# Design review: a nanobody against a Corynebacterium DUF4298 protein

The target was a DUF4298 domain-containing protein from Corynebacterium, possibly a single domain of it, and the binder was a 119-residue nanobody (VHH).

Target sequence: MDLPERIPLNDARLARITRTNATLENLPEQLEEAWGELAPLIEYYETGWSGDMQNYPDAQFGVLSEDGVWNEMGRFYQAVKEIAAVSARIVREYQNGGESSGEG

Starting nanobody: DVQLVESGGGLVQAGGSLRLSCAASGFTVRDYSMYWGRQAPGKGREWVSGIIGDVDFKAYASSVKGRFTISRDNAKNTLYLQMNNLKPEDTALYYCAKRDVRDPEDTYWGQGTQVTVSS

The two are predicted to dock like this:
């Protein structure tokens, strides 16, 4: 007896979302850890960086570039902003689905 | 789609001031990190100043800090560079750029506006 294609198709979808959920559950901690690295780096950039640029012109470190820290600050902020926007939209979809069936 | 049009360059005596403008279309300036770069004849591009997205964090190259001020006007979708106490070393083609976090190789550059500082 052949199964309708909708069963294996949706079983595969379930398998994929099950894996994704494990990653999503770890994401808040990963973001906190990343911020824990970035926040002190921003503090360095706003305080000691200018002096170090002047006093160690021959040092070969990426942190001693004119725009390296600024670039990564921007990349992180933009990524987190996009995560927040997409997350908010998906939460609204769940909520609208509940309201759409709203006779309960 | 994306266009960046710089203006406001010119010839100015050392110690003078200029204000550069970068009119953007095809995207909202507020939503992206934007920066000014410059290129003197026979030299590579130099990052001058940047501003991050919709926050007011501004950064400057060490050679221009204290003399240049980056800003934006979201209503006009325009990025600015106020340049004070100009020096002959500031002579360059100045351009603005939009940084895209998903594809840094797609940084779009304007054609630039020439700044020439005479001694």
């Amino acid at each position: 007896m052949d199964l309708p294609e909708r069963i294996p198709l949706n079983d595969a979808r379930l398998a994929r979302i099950t894996r994704t959920n494990a990653t999503l559950e770890n994401l808040p901690e990963q973001l906190e850890e990343a911020w824990g690295e970035l926040a002190p780096l921003i503090e360095y950039y706003e305080t000691g960086w200018s002096g170090d640029m002047q006093n160690y012109p021959d040092a070969q470190f990426g942190v001693l570039s004119e725009d390296g820290v600024w670039n990564e600050m921007g990349r992180f902020y933009q990524a987190v902003k996009e995560i927040a926007a997409v997350s908010a939209r998906i939460v609204r979809e769940y909520q609208n689905g509940g309201e759409s069936s709203g006779e309960g | 789609d994306v266009q960046l049009v710089e203006s406001g360059g010119g010839l100015v005596q050392a110690g003078g001031s200029l204000r550069l403008s970068c009119a953007a279309s095809g995207f909202t300036v507020r939503d992206y990190s934007m920066y000014w770069g410059r290129q003197a004849p026979g030299k590579g591009r130099e990052w001058v100043s940047g501003i991050i997205g919709d926050v007011d964090f501004k950064a400057y190259a060490s050679s221009v800090k204290g003399r240049f001020t980056i800003s934006r006007d979201n209503a006009k979708n325009t990025l600015y560079l106020q340049m004070n106490n100009l020096k002959p070393e500031d002579t360059a083609l100045y351009y603005c750029a939009k940084r895209d976090v998903r594809d840094p190789e797609d940084t779009y550059w304007g054609q630039g506006t020439q700044v020439t500082v005479s001694s």

The site was mostly helical, spanning target residues I42 to M53 and V69 to E82, with E66 and D67 in a loop. It offered aromatic and nonpolar side chains, including Y45, W70, M73 and Y77, alongside charged ones such as E46, K81 and E82. Numbering here is sequential along each chain and follows no antibody scheme.

Each mutant was made from the running best and compared with it. All structures and outcomes came from computational predictions of the interface, and none was measured.

## Mutant 1: I51Y and I52D

Relative to the starting design, this CDR2 pair was predicted to be highly detrimental to binding. Binder I51 had only grazed target W70, whereas I52 had rested against target W70, M73 and G74. The mutant could not be placed reliably. A carboxylate on that nonpolar patch was a plausible cause, though the tyrosine may also have contributed.

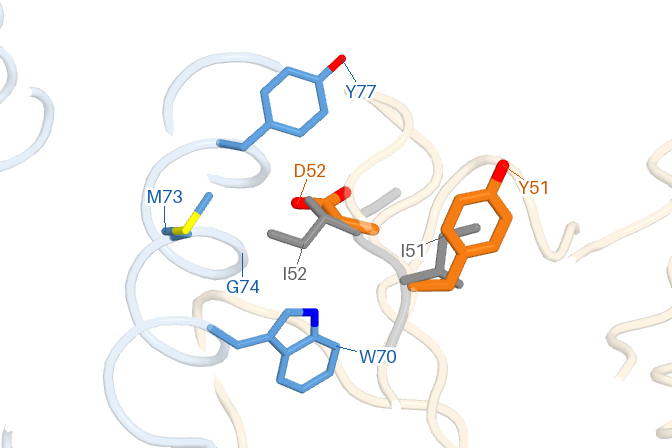
I52D and I51Y laid onto the earlier pose, with old side chains in gray, new ones in orange and target W70, M73, G74 and Y77 in blue. In every panel, a dashed line is a polar contact in that particular model; the text counts only contacts that most of the models share.

## Mutant 2: I52L

The predicted change in binding for I52L was essentially nil. Leucine kept the contacts with target M73 and G74 but gave up the one with W70. A similarly sized hydrophobic residue apparently served about as well, and the starting design remained the running best.

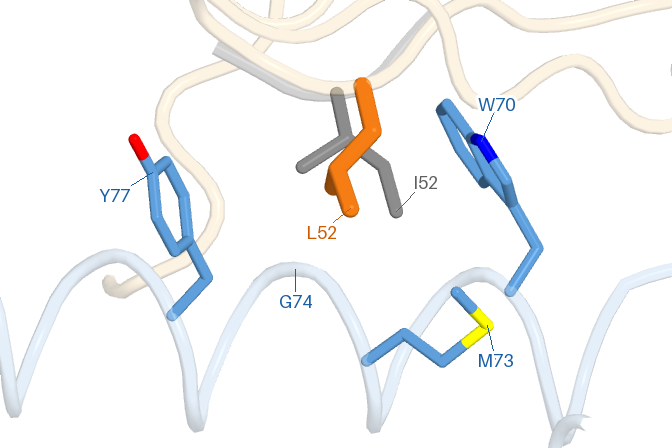
I52L beside target W70, M73, G74 and Y77.

## Mutant 3: F57Y

On the predictions, I'd call F57Y a winner for binding. The CDR2 phenylalanine had lain against target Y45, E46, W70 and M73. Tyrosine packed against only E46 and M73, but added a hydrogen bond to E46. A ring with a hydroxyl probably suited this boundary between nonpolar and acidic surface. F57Y was carried forward.

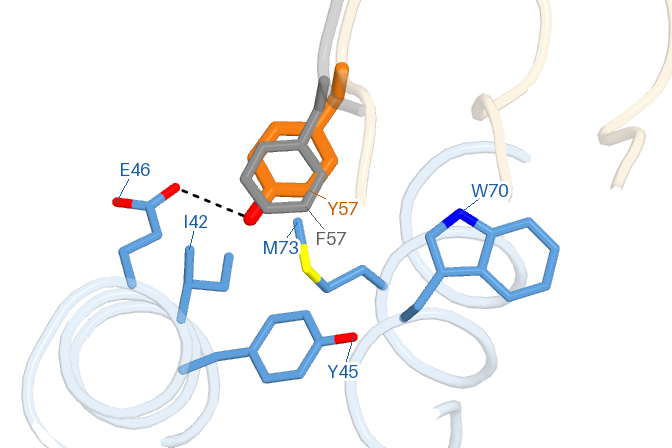
F57Y among target I42, Y45, E46, W70 and M73.

## Mutant 4: I51T

With I51T applied, modelled binding was roughly maintained. Where isoleucine had scarcely met target W70, threonine made a backbone hydrogen bond to it. Such a bond need not depend on the side chain, and it brought no clear benefit here, so the change was set aside.

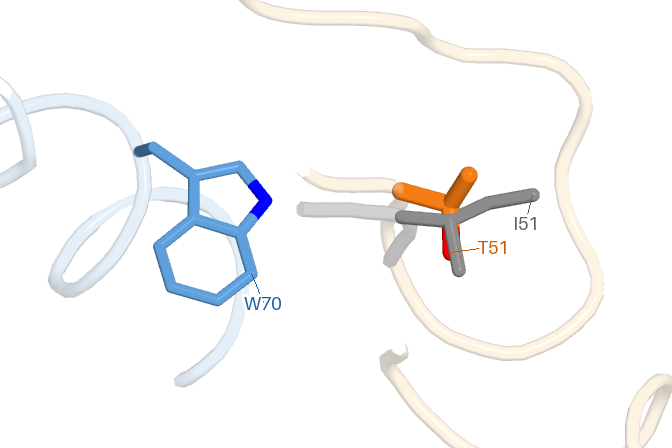
I51T next to target W70.

## Mutant 5: G50V

Between the running best and the G50V mutant, the better predicted binder was the running best, by far. This CDR2 glycine had been in marginal contact with target W70, and valine left no dependable binding pose. Having no side chain, glycine probably left room for the target's bulky indole that a branched residue would take away.

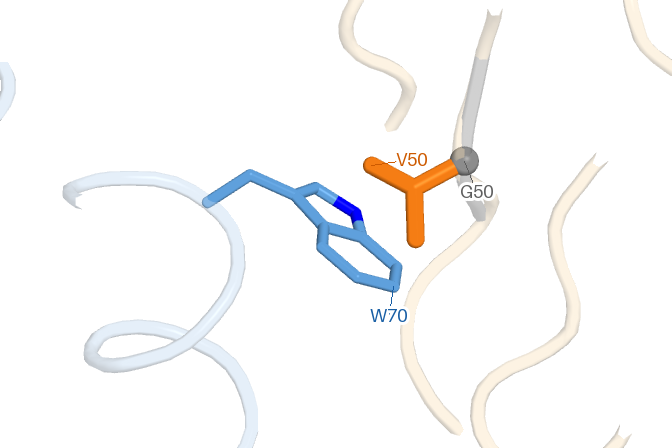
G50V laid onto the earlier pose beside target W70.

## Mutant 6: Y57I and R99H

In the model, Y57I with R99H appeared to leave the nanobody worse at binding. Isoleucine still reached target M73 but lost both the packing and the hydrogen bond with E46. In CDR3, R99 had hydrogen-bonded to target N71, which the shorter histidine hardly reached. Either loss could have explained the decline, and neither change was kept.

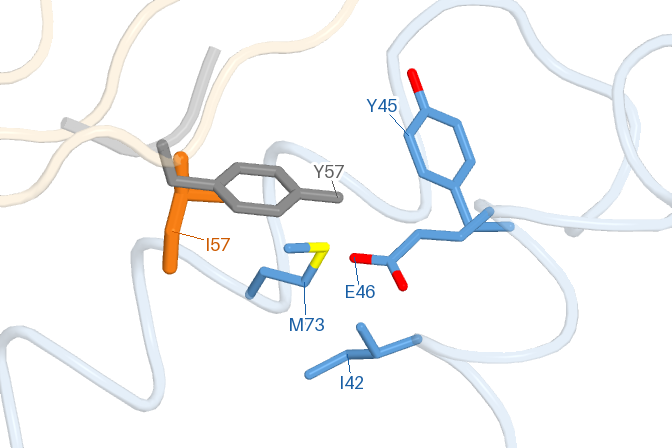
Y57I with target I42, Y45, E46 and M73.

## Mutant 7: D31N, I51T and Y57A

These changes were predicted to be very harmful to binding relative to the running best. Binder D31, in CDR1, had only brushed target Q78, as I51 had target W70, while Y57 had engaged target E46 and M73. No convincing complex emerged. Since I51T alone had been neutral, removal of the tyrosine ring was the leading suspect, although D31N was not tested separately.

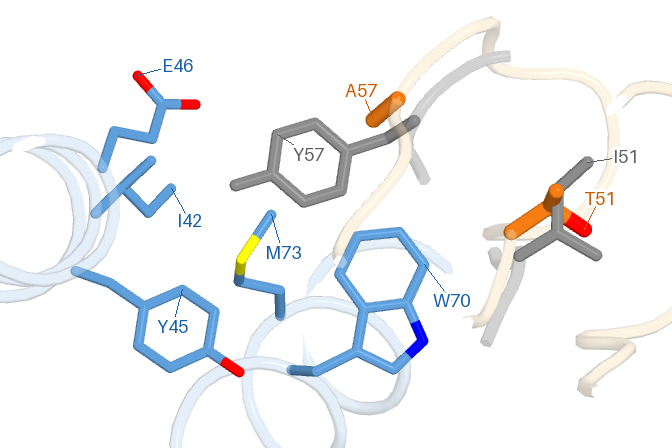
Y57A and I51T near target I42, Y45, E46, W70 and M73.

## Mutant 8: S33I

For S33I, the computed effect on binding was a decrease. The CDR1 serine had sat against target W70, and isoleucine reached G74 as well. Elsewhere, binder Y57 gained contact with target W70, but binder I52 and A61 lost their packing on target Y77 and E66, respectively. The added bulk may have disturbed the wider fit, and serine stayed.

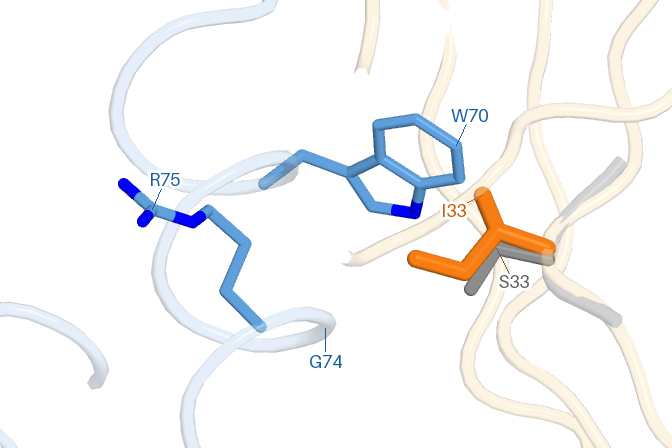
S33I beside target W70, G74 and R75.

## Mutant 9: I51T, R102K and D103N

I'd count this trio as a winner for predicted binding. Binder T51 again formed its backbone hydrogen bond to target W70. In CDR3, lysine preserved arginine's salt bridge with target E82, and position 103 had no lasting target contact before or after. Framework S62 also gained packing against target M53.

I51T alone had been neutral, which suggested a role for the CDR3 changes or the combination, but the contacts did not single out a cause. All three were carried forward.

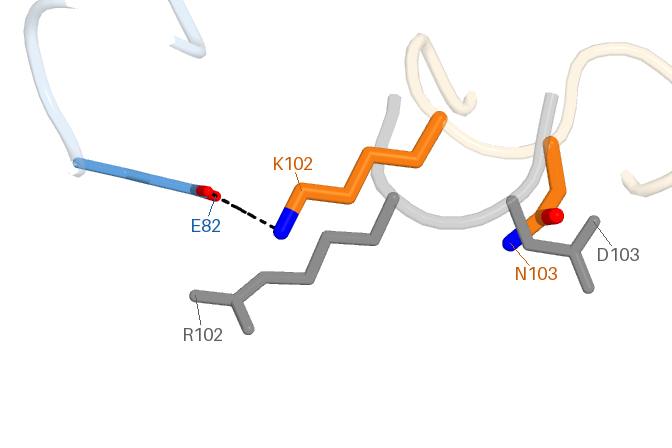
R102K and D103N with target E82.

## Mutant 10: D56S, Y57M and A59L

With these CDR2 changes applied, expected binding was greatly reduced. Binder D56 had made no stable target contact, Y57 had engaged target E46 and M73, and A59 had lain against target Y45 and W70. The mutant had no trustworthy pose. Trading a rigid, hydrogen-bonding ring for flexible methionine may have been costly, but the three effects could not be separated.

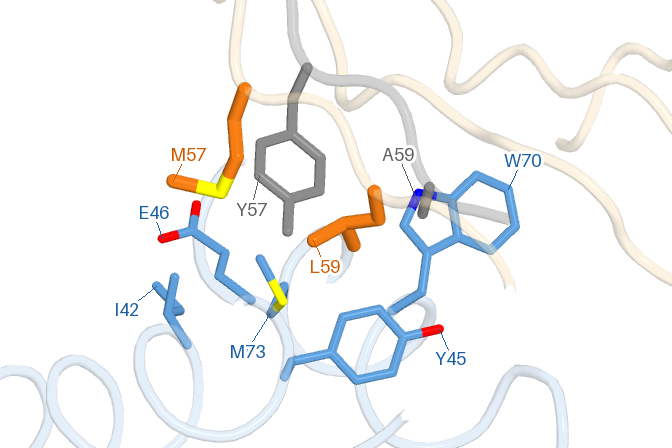
Y57M and A59L near target I42, Y45, E46, W70 and M73.

## Mutant 11: T51I, Y57L and K102R

Of the running best and this mutant, the running best was much the better modelled binder. Restoring I51 removed the backbone bond to target W70, while restored R102 kept the salt bridge with target E82 and packed against it. Binder L57 touched target M73 but no longer E46.

Binder S33 gained contact with target W70, but framework A61 lost its packing on target E66, and S62 on target W49 and M53. Y57L was the likeliest cause, since both restored residues had been part of an earlier running best, though the reversions may have added to the loss.

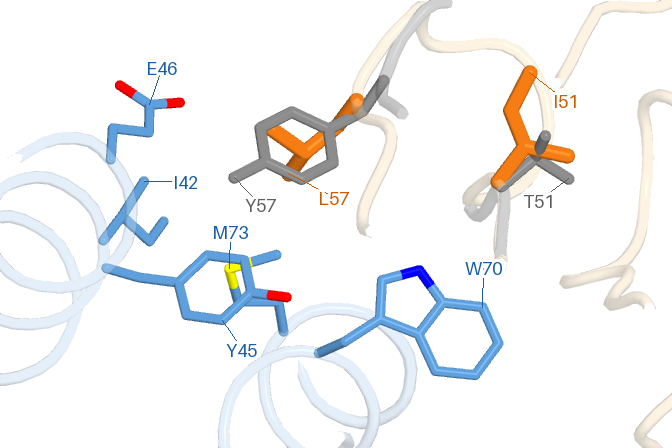
Y57L and T51I with target I42, Y45, E46, W70 and M73.

## Mutant 12: I52S

In the model, I52S left the nanobody far worse at binding. Isoleucine had covered target W70, M73, G74 and Y77, and with serine the nanobody could not be positioned with confidence. Set beside the tolerated leucine, this single change suggested that binder position 52 needed nonpolar bulk, which a small polar side chain could not supply.

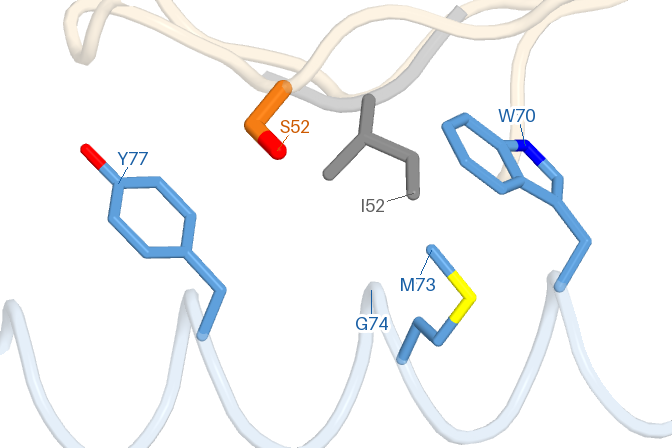
I52S beside target W70, M73, G74 and Y77.

## Mutant 13: Y57M and A59L

Against the running best, this pair was predicted to be severely detrimental to binding. Binder Y57 had contacted target E46 and M73, and A59 target Y45 and W70, but no credible pose survived their replacement. D56S had therefore not been needed for the collapse in mutant 10. This comparison left open whether methionine, leucine or their pairing was responsible.

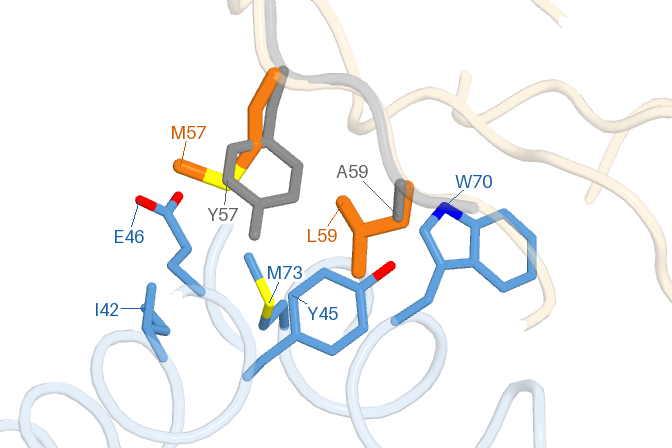
A59L and Y57M among target I42, Y45, E46, W70 and M73.

## Mutant 14: A59L and T107D

The computed change in binding for A59L with T107D was an increase. Leucine retained alanine's contacts with target Y45 and W70 and extended to V69 and M73. Binder position 107, in CDR3, made no persistent target contact in either form. Framework Y60 gained a backbone hydrogen bond to target Y45, and framework K65 packed against that tyrosine and bonded to its backbone. Binder Y57, however, lost its hydrogen bond to target E46.

Leucine plausibly filled nonpolar space that alanine had left open, though a contribution from T107D could not be excluded. The result also shifted suspicion in mutants 10 and 13 toward Y57M, alone or combined with leucine. A59L and T107D were both carried forward.

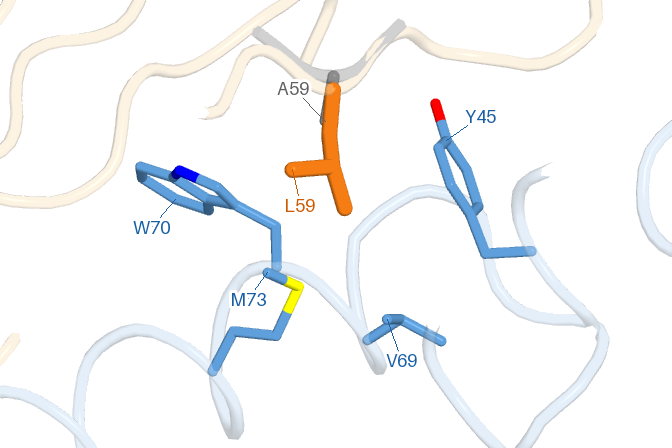
A59L with target Y45, V69, W70 and M73.

## Mutant 15: I52K and Y57E

I'd call I52K with Y57E a heavy loser for predicted binding. Binder I52 had spanned target W70, M73, G74 and Y77, and Y57 had leaned on target M73. No reliable arrangement was found for the mutant. Burying charges against this surface was probably expensive, and the new glutamate may also have been repelled by target E46.

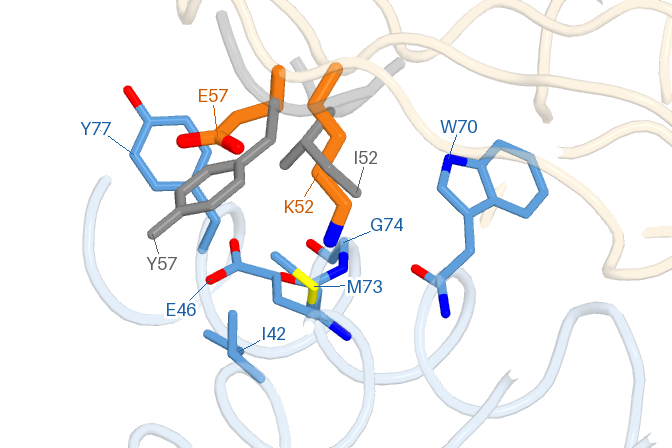
I52K and Y57E laid onto the earlier pose, with target I42, E46, W70, M73, G74 and Y77.

## Mutant 16: G50E

With G50E in place, modelled binding was sharply reduced. Glycine had just skimmed target W70, and glutamate gave no well-defined complex. Nonpolar valine and charged glutamate had now fared alike, so lack of space seemed a better explanation than charge, although a need for glycine's backbone flexibility was also possible.

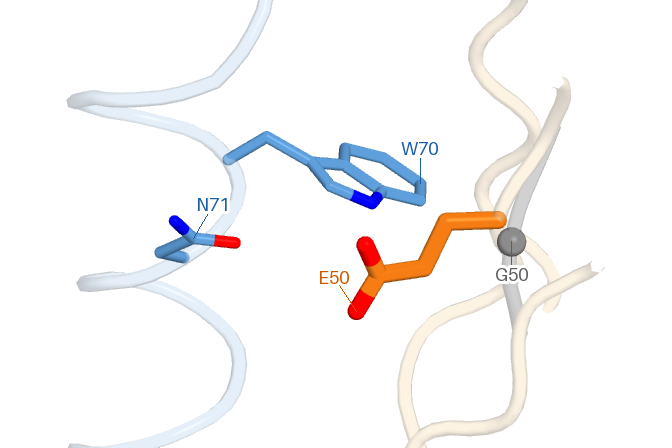
G50E near target W70 and N71.

## Mutant 17: M34L, I52S and Y57F

Between this mutant and the running best, the predicted advantage in binding lay overwhelmingly with the running best. Binder M34, in CDR1, had made only glancing contact with target W70, Y57 had met target M73, and I52 had covered the patch from target W70 to Y77. The mutant yielded no secure pose. I52S had done the same alone on an earlier design, so little could be inferred about M34L or Y57F.

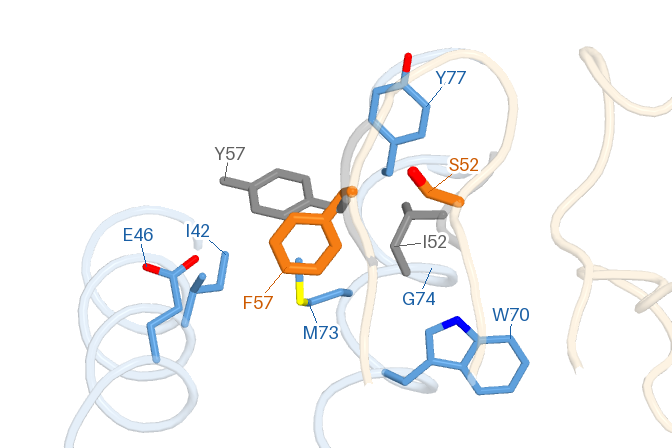
Y57F and I52S laid onto the earlier pose, with target I42, E46, W70, M73, G74 and Y77.

## Mutant 18: G50P, I52L and L59I

In the model, these changes appeared to make the nanobody a much poorer binder. Proline pressed against target W70, binder L52 retained only target M73, and binder I59 met target Y45 and E46 while losing V69, W70 and M73.

The pose shifted. Binder Y57 gained packing on target E46, and binder R99 a salt bridge with target D67. In the framework, Y60 lost its backbone bond to target Y45, A61 its packing on target E66, and S62 its packing on target W49. Crowding by proline would fit the other replacements of G50, but it was not isolated here.

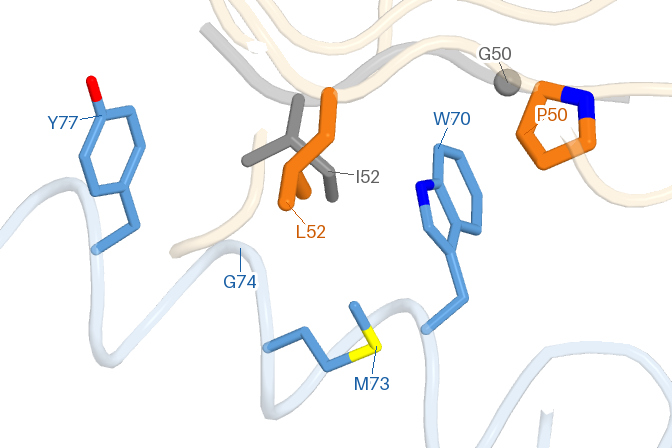
I52L and G50P with target W70, M73, G74 and Y77.

## Mutant 19: T51M and Y57L

Relative to the running best, T51M with Y57L was predicted to be detrimental to binding. Methionine kept the backbone hydrogen bond to target W70, and leucine lay against target M73 as tyrosine had. The contacts thus did not explain the decline, and neither change was kept.

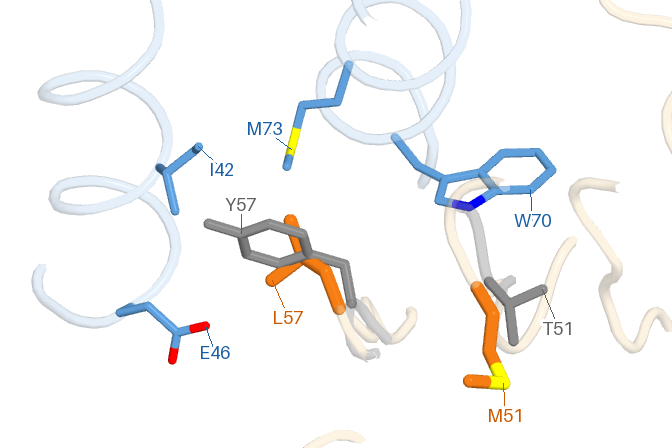
Y57L and T51M near target I42, E46, W70 and M73.

## The final design: I51T, F57Y, A59L, R102K, D103N and T107D

Mutant 14 was the best design overall. It was predicted to bind far better than the starting nanobody, with moderate confidence in its modelled interface.

Final sequence: DVQLVESGGGLVQAGGSLRLSCAASGFTVRDYSMYWGRQAPGKGREWVSGTIGDVDYKLYASSVKGRFTISRDNAKNTLYLQMNNLKPEDTALYYCAKRDVKNPEDDYWGQGTQVTVSS

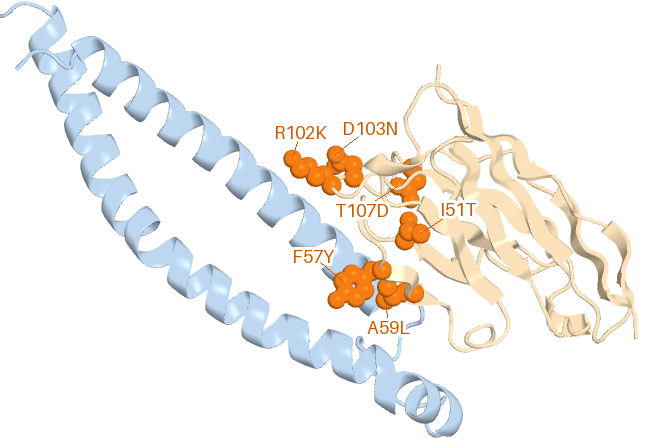
The whole final complex, with the target in pale blue, the binder in pale orange and the side chains that differ from the start as orange spheres.

## What this target wants from a binder

The predictions favored a close, largely nonpolar fit of CDR2 around target W70 and M73. That meant glycine at binder position 50 and a bulky aliphatic residue at 52, where leucine matched isoleucine in the starting design. Tyrosine did best at 57, and leucine at 59 was favored when accompanied by Y57 and D107. Position 51 bonded through its backbone and accepted isoleucine or threonine.

Around that core, the favored design set binder Y35 and W47 against target W70, V55 against target Y77, and V101 against target R75 and Q78. Its polar links joined binder D54 to target Y77 and K81, R99 to target N71, and a positive residue at 102 to target E82. Framework Y60 and K65 held target Y45, and S62 held target E66. Most of these positions were never varied, so their individual importance remained untested.

The predictions disfavored side chains at binder position 50, small polar or charged residues at 52, and the extra bulk of isoleucine at 33. Every mutant without an aromatic ring at 57 also fared worse, though always alongside other changes, so keeping that ring was the better-supported choice.